The target was the iron-sulfur cluster assembly protein CyaY from Rhodocyclales: MEENEFNGLAEKVLAEIEAGLERSGADLDFELGAGGVLEVEFADGAKMVINRHAASREIWVAARSGGFHFRHDGSAWRDTRDGAELFAKLEALVSAQVGEPVTLR

The starting binder was a nanobody: QVQLVESGGGLVQAGGSLRLSCAASGFTGPPDIMAWYRQAPGKEREWVAAIIPQGNNTKYADSVKGRFTISRDNAKNTVYLQMNSLKPEDTAVYYCYVISEDRYWGQGTQVTVSA

Folding the sequences together gives this model.
């Protein structure tokens, strides 16, 4: 995957995640910084960081439970270890932290 | 191919009960979250009840606490919603929602509660 294509896909998905967090109404704060780093803070002070890593062509998610890496397979962003879809993983992580179901898309 | 099949909807008088079922098949791993959502005409879809994987926790929307019970049968990959003391405001299409390797929605089952 070319870097320009990766950057376009990554920018799009980060914007989609941000919009989903805004629509969710969940008890959390978030900010998408100018450098393309989406930071999420939960009510208990826990943090989740969603970032792009251009060299590897990956989206990286750092959460309380660990680090996750996603690569685009042409249709969706997939976890490089278990193949899980990005929004499925994010919804599971956010829901577990908030303590109620959260949908992002 | 993943399939979610809801059943158990119908017409019931206020104060009555219904039990919804969602039979799930085709997953490559165990579900992380199993939930029921509902959507009334002209309103946004809202969550009703969920099983969150950590500690097998059940969670309910305030509007249904004490009246609805979510449960699962892991051997059958089926999630249930027992709905008691039904009210007209519970009228909606009820959707099964499962998060596993991906996010899956059922097609919905209609619940209508008459006064």
């Amino acid at each position: 995957m070319e870097e320009n294509e990766f950057n376009g896909l990554a920018e799009k998905v980060l914007a989609e995640i941000e919009a989903g967090l805004e629509r969710s109404g969940a008890d959390l704060d978030f900010e998408l910084g100018a450098g393309g780093v989406l930071e999420v803070e939960f009510a208990d002070g826990a943090k989740m960081v969603i970032n792009r890593h251009a060299a590897s062509r990956e989206i990286w998610v750092a959460a309380r439970s660990g680090g996750f890496h996603f690569r685009h397979d042409g249709s969706a962003w997939r976890d490089t270890r278990d193949g899980a879809e990005l929004f499925a993983k994010l919804e599971a992580l956010v829901s577990a932290q908030v303590g109620e179901p959260v949908t992002l898309r | 191919q993943v399939q979610l099949v809801e059943s158990g909807g119908g017409l019931v008088q206020a104060g009555g009960s219904l039990r919804l079922s969602c039979a799930a098949s085709g997953f490559t791993g165990p579900p992380d979250i199993m939930a029921w959502y509902r959507q009334a005409p002209g309103k946004e879809r809202e969550w009703v009840a969920a099983i969150i994987p950590q500690g097998n926790n059940t969670k309910y929307a305030d509007s249904v606490k004490g009246r609805f019970t979510i449960s699962r049968d892991n051997a059958k990959n089926t999630v249930y919603l027992q709905m008691n003391s039904l009210k007209p405001e519970d009228t909606a299409v009820y959707y099964c929602y499962v998060i596993s390797e991906d996010r899956y929605w059922g097609q919905g089952t209609q619940v209508t509660v008459s006064a």

The site comprised a helix on CyaY, carrying F87, A88, E91, S95 and A96, the loops on either side, and R78 on a strand. The nanobody's CDR3 met the helix and the preceding loop around E85, while its CDR2 and framework covered the following loop, G99 to T103. Residues are numbered sequentially along each chain, without an antibody numbering scheme. All structures and outcomes here were predicted by a model, and real binding may differ.

## Round 1: positions 101 and 103

With E to L at position 101 and R to L at position 103, both in CDR3, the nanobody ranked far higher than the start and became the working design. L101 kept the backbone hydrogen bond to target E85 and added packing against A84. L103 rested against E85, giving up arginine's salt bridges to E85 and E91 but removing a positive charge near target R105. Nonpolar side chains may suit this patch, though the paired change left individual credit open.

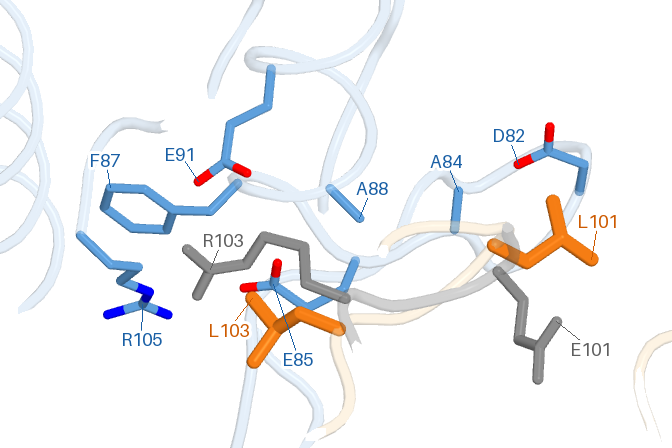
E to L at position 101 and R to L at position 103, with old side chains gray, new ones orange, and target residues including A84, E85 and E91 blue. Throughout, dashed lines are the polar contacts of just the one model drawn; the text goes by what most predictions agree on, which may be fewer bonds.

## Round 2: positions 52, 97 and 102

Combining I to L at position 52, Y to R at position 97 and D to T at position 102 gave a variant that ranked far lower. It could not be placed reliably on CyaY. In the working design, I52 had packed against target E100 and P101, Y97 had hydrogen-bonded to E91, and D102 had formed a salt bridge with R78. Disturbing any of these could have mattered.

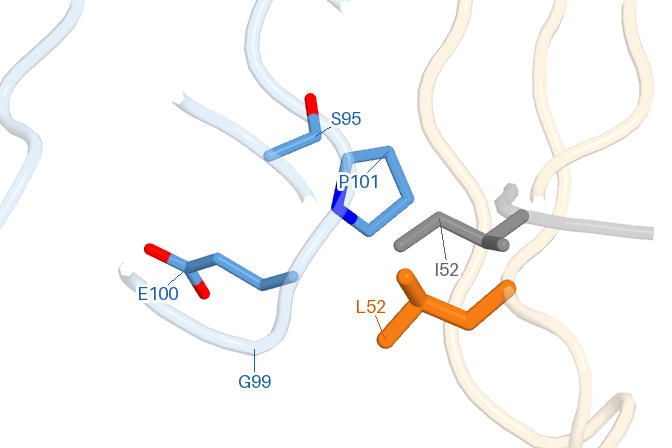
I to L at position 52, near target S95, G99, E100 and P101.

## Round 3: positions 33, 55 and 58

The mutations I to V at position 33, G to D at position 55 and T to I at position 58 together ranked higher and were kept. In CDR1, I33 had touched target E91, whereas the smaller valine only grazed S95. Neither new CDR2 residue made a lasting contact. Framework W47 gained packing on target E100 and P101, and Y37 traded hydrogen bonds for packing on T103, so a small shift in seating may have helped.

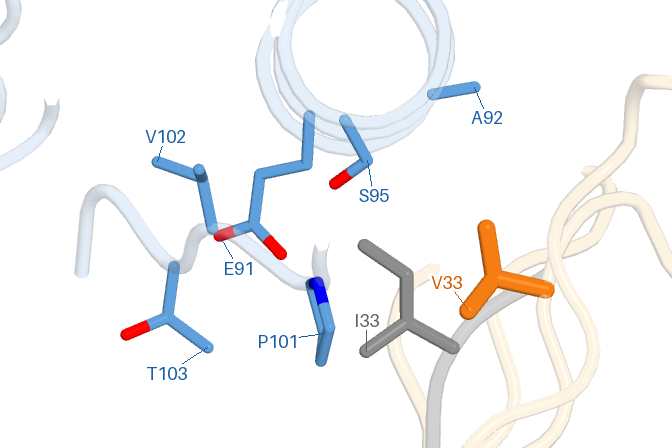
I to V at position 33, with target E91, A92 and S95.

## Round 4: position 103

The reversion L to R at position 103 ranked lower. Leucine by now lay against target F87, A88 and E91. Arginine kept those contacts and added salt bridges to E85 and E91. One reading is that the ion pairs did not repay the cost of drawing a charged group partly out of water.

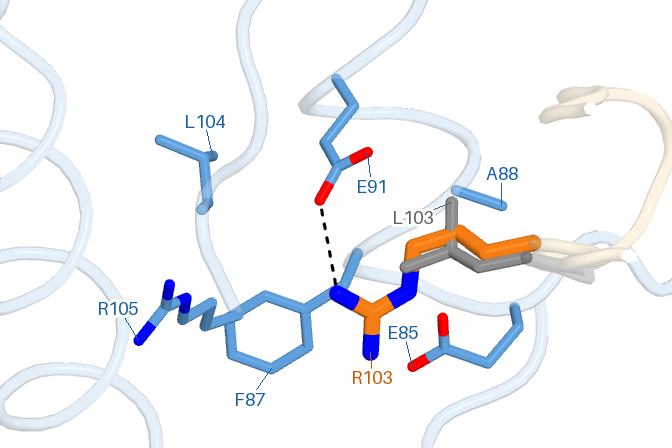
L to R at position 103, among target E85, F87, A88 and E91.

## Round 5: positions 52 and 101

A variant carrying I to V at position 52 and L to S at position 101 ranked far lower, and its placement was uncertain. Both mutations shortened side chains that had packed on the target, I52 on E100 and L101 on A84. Lost nonpolar surface was a plausible cause.

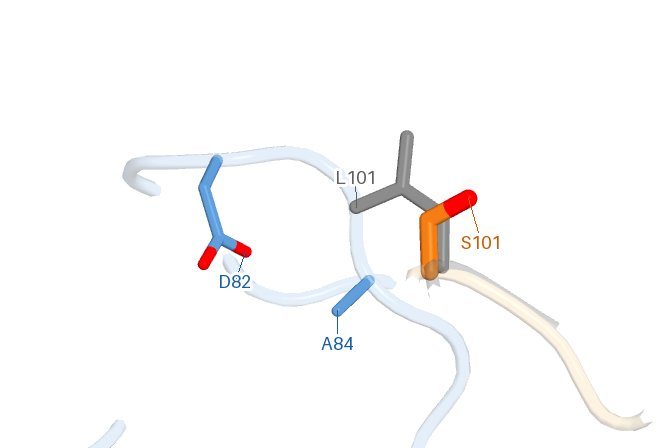
L to S at position 101, beside target D82 and A84.

## Round 6: positions 101 and 102

Changing L to M at position 101 and D to Q at position 102 made the design rank lower. Methionine preserved the packing on target A84 and the backbone bond to E85, and also reached G83. Neutral glutamine merely brushed R78, making the lost salt bridge the likelier, though unproven, cause.

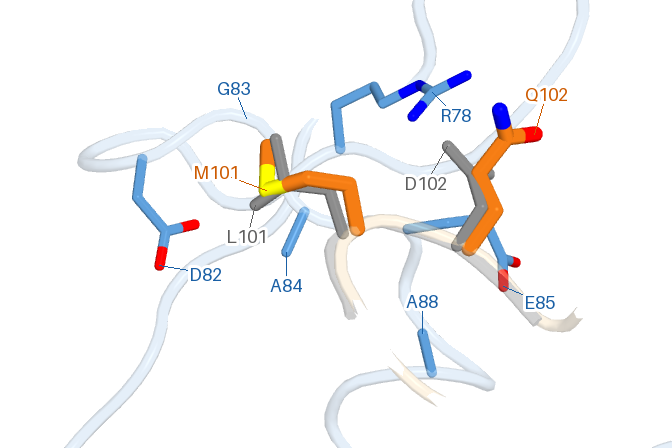
L to M at position 101 and D to Q at position 102, with target R78, G83, A84 and E85.

## Round 7: positions 52 and 97

The pair I to M at position 52 and Y to F at position 97 ranked far lower, with no dependable binding geometry. Phenylalanine lacks the hydroxyl that lets tyrosine hydrogen-bond to target E91, and methionine is more flexible than the isoleucine that had rested on E100. Either change could have been responsible.

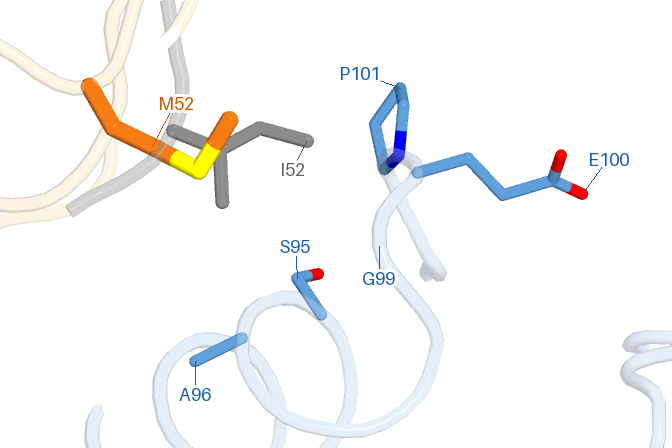
I to M at position 52, overlaid on the earlier design's pose near target S95, E100 and P101.

## Round 8: position 53

After P to G at position 53 in CDR2, the nanobody ranked higher and became the working design. Proline had only skimmed target A92, and glycine made no stable contact, so the contacts did not explain the gain. Glycine's greater backbone freedom may have let the loop relax.

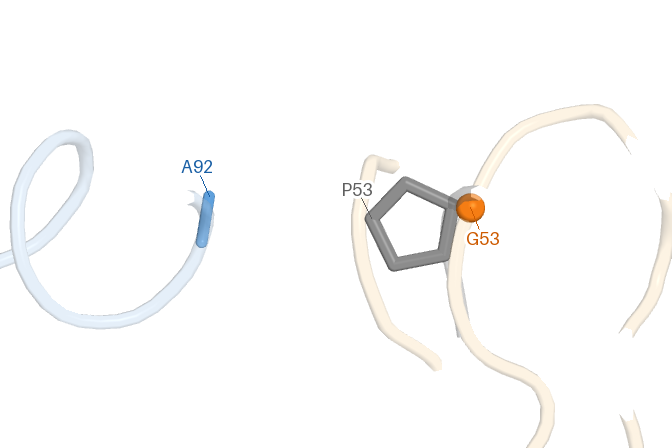
P to G at position 53, near target A92.

## Round 9: positions 97 and 103

Introducing Y to K at position 97 and L to D at position 103 produced a design that ranked far lower. K97 formed a salt bridge with target E91, as did D103 with R105. However, D103 lost leucine's packing on F87 and brought a negative charge close to E91, which binder I99 also stopped touching. The new ion pairs apparently could not compensate.

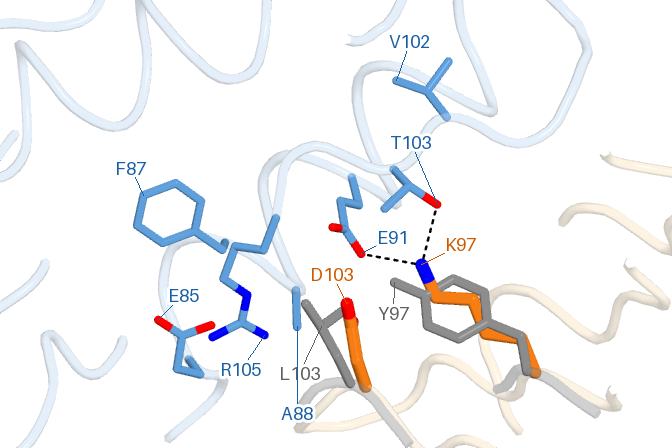
Y to K at position 97 and L to D at position 103, with target F87, E91, T103 and R105.

## Round 10: positions 57, 99 and 103

Together, N to R at position 57, I to L at position 99 and L to R at position 103 ranked lower. R57 gained a hydrogen bond to the backbone of target A96, and L99 retained packing on A88, E91 and A92. R103 paired with E91 but approached the like-charged R105, while binder Y37 and Y97 lost packing on target T103. These costs may have outweighed the added bonds.

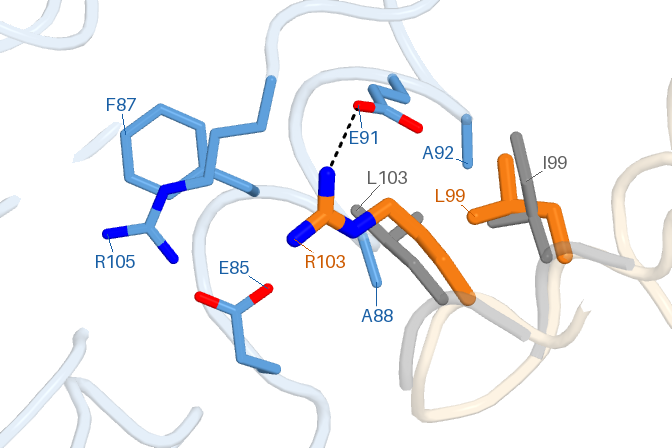
I to L at position 99 and L to R at position 103, with target A88, E91, A92 and R105.

## Round 11: position 52

On its own, I to T at position 52 ranked far lower. Isoleucine had lain against target S95 and E100, whereas the smaller, more polar threonine held no consistent contact. This CDR2 position seemed to need enough hydrocarbon to reach the target.

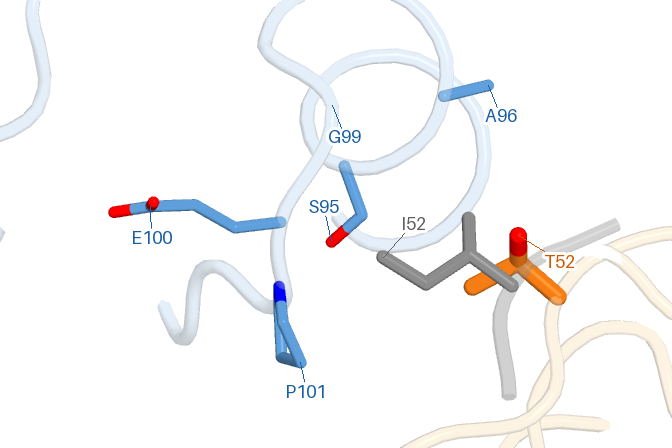
I to T at position 52, near target S95, A96 and E100.

## Round 12: positions 52, 99 and 102

With I to T at position 52, I to N at position 99 and D to L at position 102, the design ranked far lower. No convincing complex emerged. Threonine had already been costly alone. The other mutations put a polar group where I99 had met the target helix and removed the charge that paired with R78, but their share was unclear.

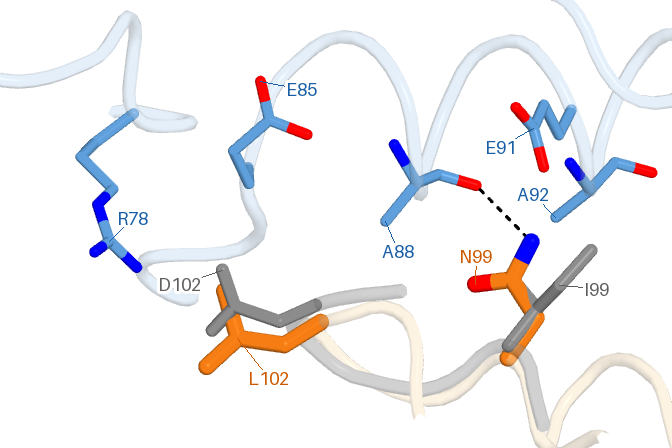
I to N at position 99 and D to L at position 102, with target R78, A88, E91 and A92.

## Round 13: position 52

The single mutation I to L at position 52 ranked about the same and was not adopted. Leucine left target S95 but packed along G99, E100 and P101, suggesting that a nonpolar side chain of equal size could substitute. The decline in round 2 therefore probably involved position 97, 102 or both.

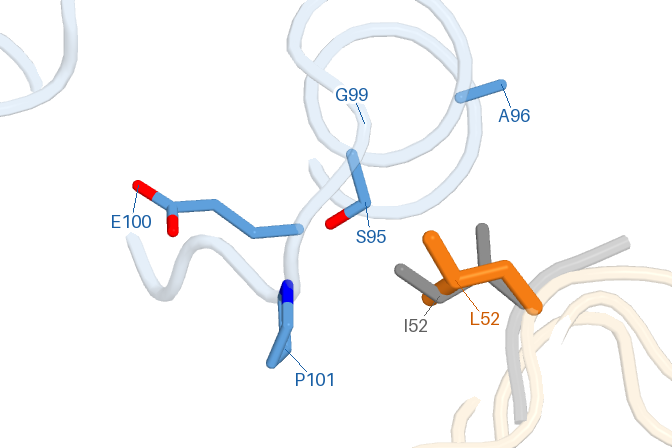
I to L at position 52, beside target S95, G99, E100 and P101.

## Round 14: positions 99 and 103

Pairing I to L at position 99 with L to R at position 103 gave a variant that ranked far lower. L99 touched the same helix residues as isoleucine, and R103 again sat near both target E91 and R105. The drop exceeded that for arginine alone in an earlier working design, hinting that branching at position 99 mattered. Binder R57 may have softened the same pair's effect in round 10.

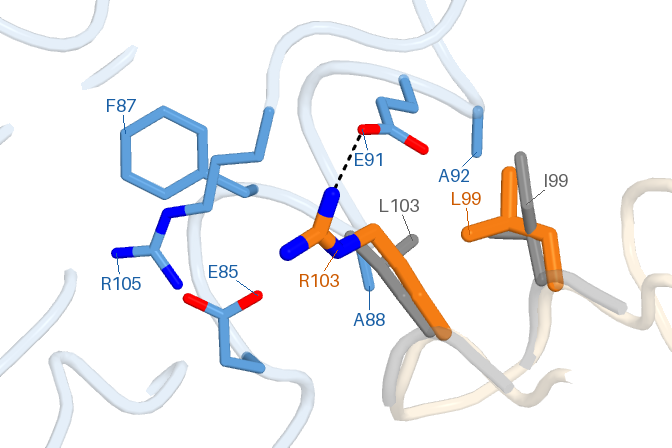
I to L at position 99 and L to R at position 103, among target F87, A88, E91 and R105.

## Round 15: positions 50, 99 and 103

The combination of A to L at position 50, I to W at position 99 and L to I at position 103 ranked far lower. Its position on CyaY was unresolved. Binder A50 had fitted against target P101, and I99 against the helix, so larger side chains may have crowded either spot.

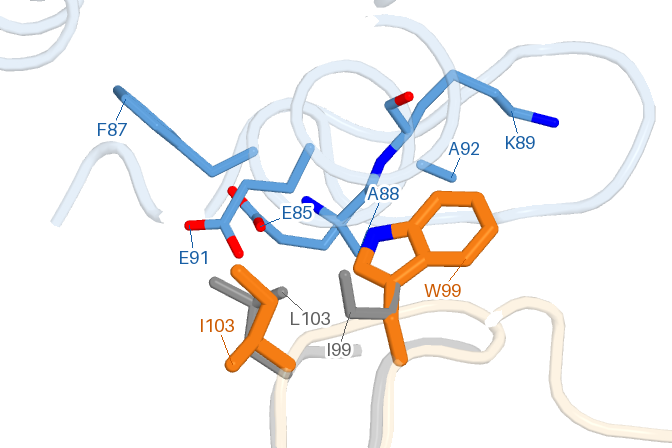
I to W at position 99 and L to I at position 103, overlaid on the earlier design's pose by target F87, A88, E91 and A92.

## Round 16: positions 33, 101 and 103

Mutating V to A at position 33, L to N at position 101 and L to I at position 103 left the rank essentially unchanged, and the working design stood. A33 made no regular contact, while I103 kept the packing on target F87, A88 and E91. N101 preserved the contacts with A84 and E85 and added a hydrogen bond to the backbone of D82. Position 101 thus appeared able to accept a polar residue.

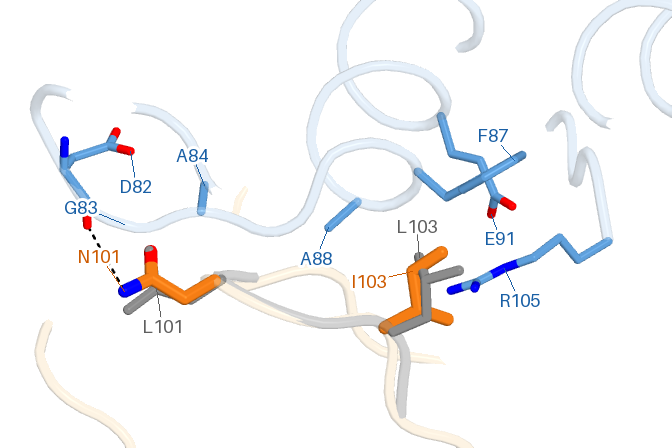
L to N at position 101 and L to I at position 103, with target D82, A84, F87 and E91.

## Round 17: position 102

The design with D to P at position 102 ranked far lower and had no well-defined placement. Proline removed the charge that had paired with target R78. It also restricts the backbone, and may have disturbed the neighbouring hydrogen bond between binder L101 and target E85.

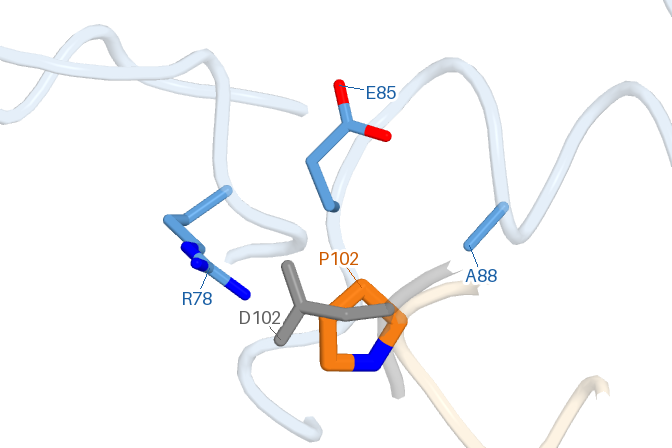
D to P at position 102, overlaid on the earlier design's pose near target R78, E85 and A88.

## Round 18: positions 50 and 102

When A to Y at position 50 accompanied D to Y at position 102, the variant ranked far lower. The model found no trustworthy arrangement of the chains. Crowding at target P101 and loss of the salt bridge to R78 were both possible explanations.

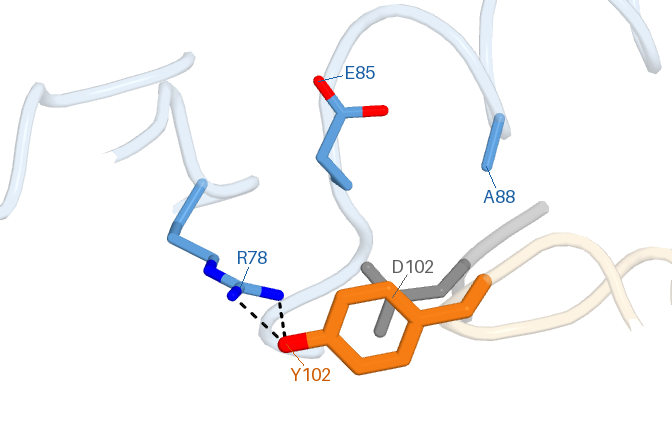
D to Y at position 102, with target R78, E85 and A88.

## Round 19: positions 52, 101 and 103

A design bearing I to L at position 52, L to F at position 101 and L to R at position 103 ranked lower. L52 still packed on target S95 and E100, and F101 kept the contacts with A84 and E85. R103 formed salt bridges to E85 and E91 but lay near R105. Given round 4, arginine was the likeliest cause.

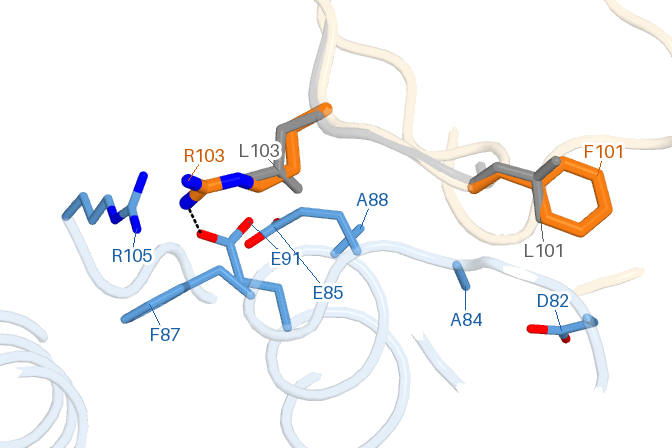
L to F at position 101 and L to R at position 103, with target A84, E85, E91 and R105.

## The resulting design

The best design overall was the one from round 8: QVQLVESGGGLVQAGGSLRLSCAASGFTGPPDVMAWYRQAPGKEREWVAAIIGQDNNIKYADSVKGRFTISRDNAKNTVYLQMNSLKPEDTAVYYCYVISLDLYWGQGTQVTVSA

It ranked far higher than the start, and its interface was predicted with confidence. It carried L101 and L103 from round 1, V33, D55 and I58 from round 3, and G53 from round 8.

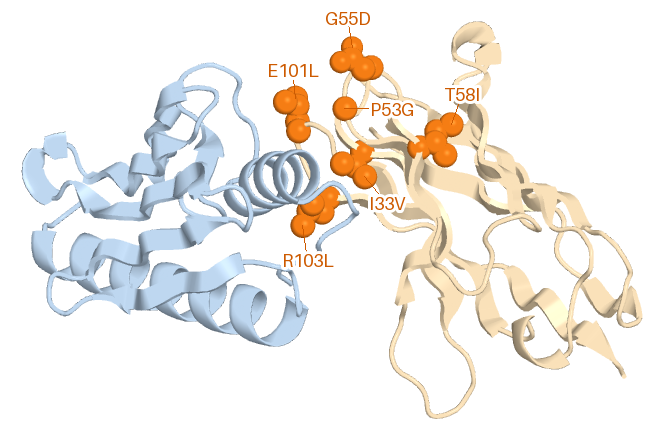
The final complex, with CyaY pale blue, the nanobody pale orange, and side chains that differ from the start as orange spheres.

The predictions favored a binder that covered the CyaY helix with medium-sized aliphatic side chains: isoleucine at position 99 against target A88, E91 and A92, and leucine, or perhaps isoleucine, at position 103 against F87, A88 and E91. Near target E100, position 52 did best with isoleucine or leucine. Position 101 seemed more permissive, with leucine or asparagine packing on A84 and holding the backbone bond to E85. Glycine was preferred to proline at position 53.

The best-ranked designs also retained the hydrogen bond from binder Y97 to target E91, the salt bridge from D102 to R78, and a small A50 against P101, although most evidence for these came from combined mutations. The changes to avoid, by these predictions, were threonine at position 52, proline at 102 and a charge at 103, even one that made salt bridges. Charge at 97 and extra bulk at 50 or 99 were probably unfavorable as well.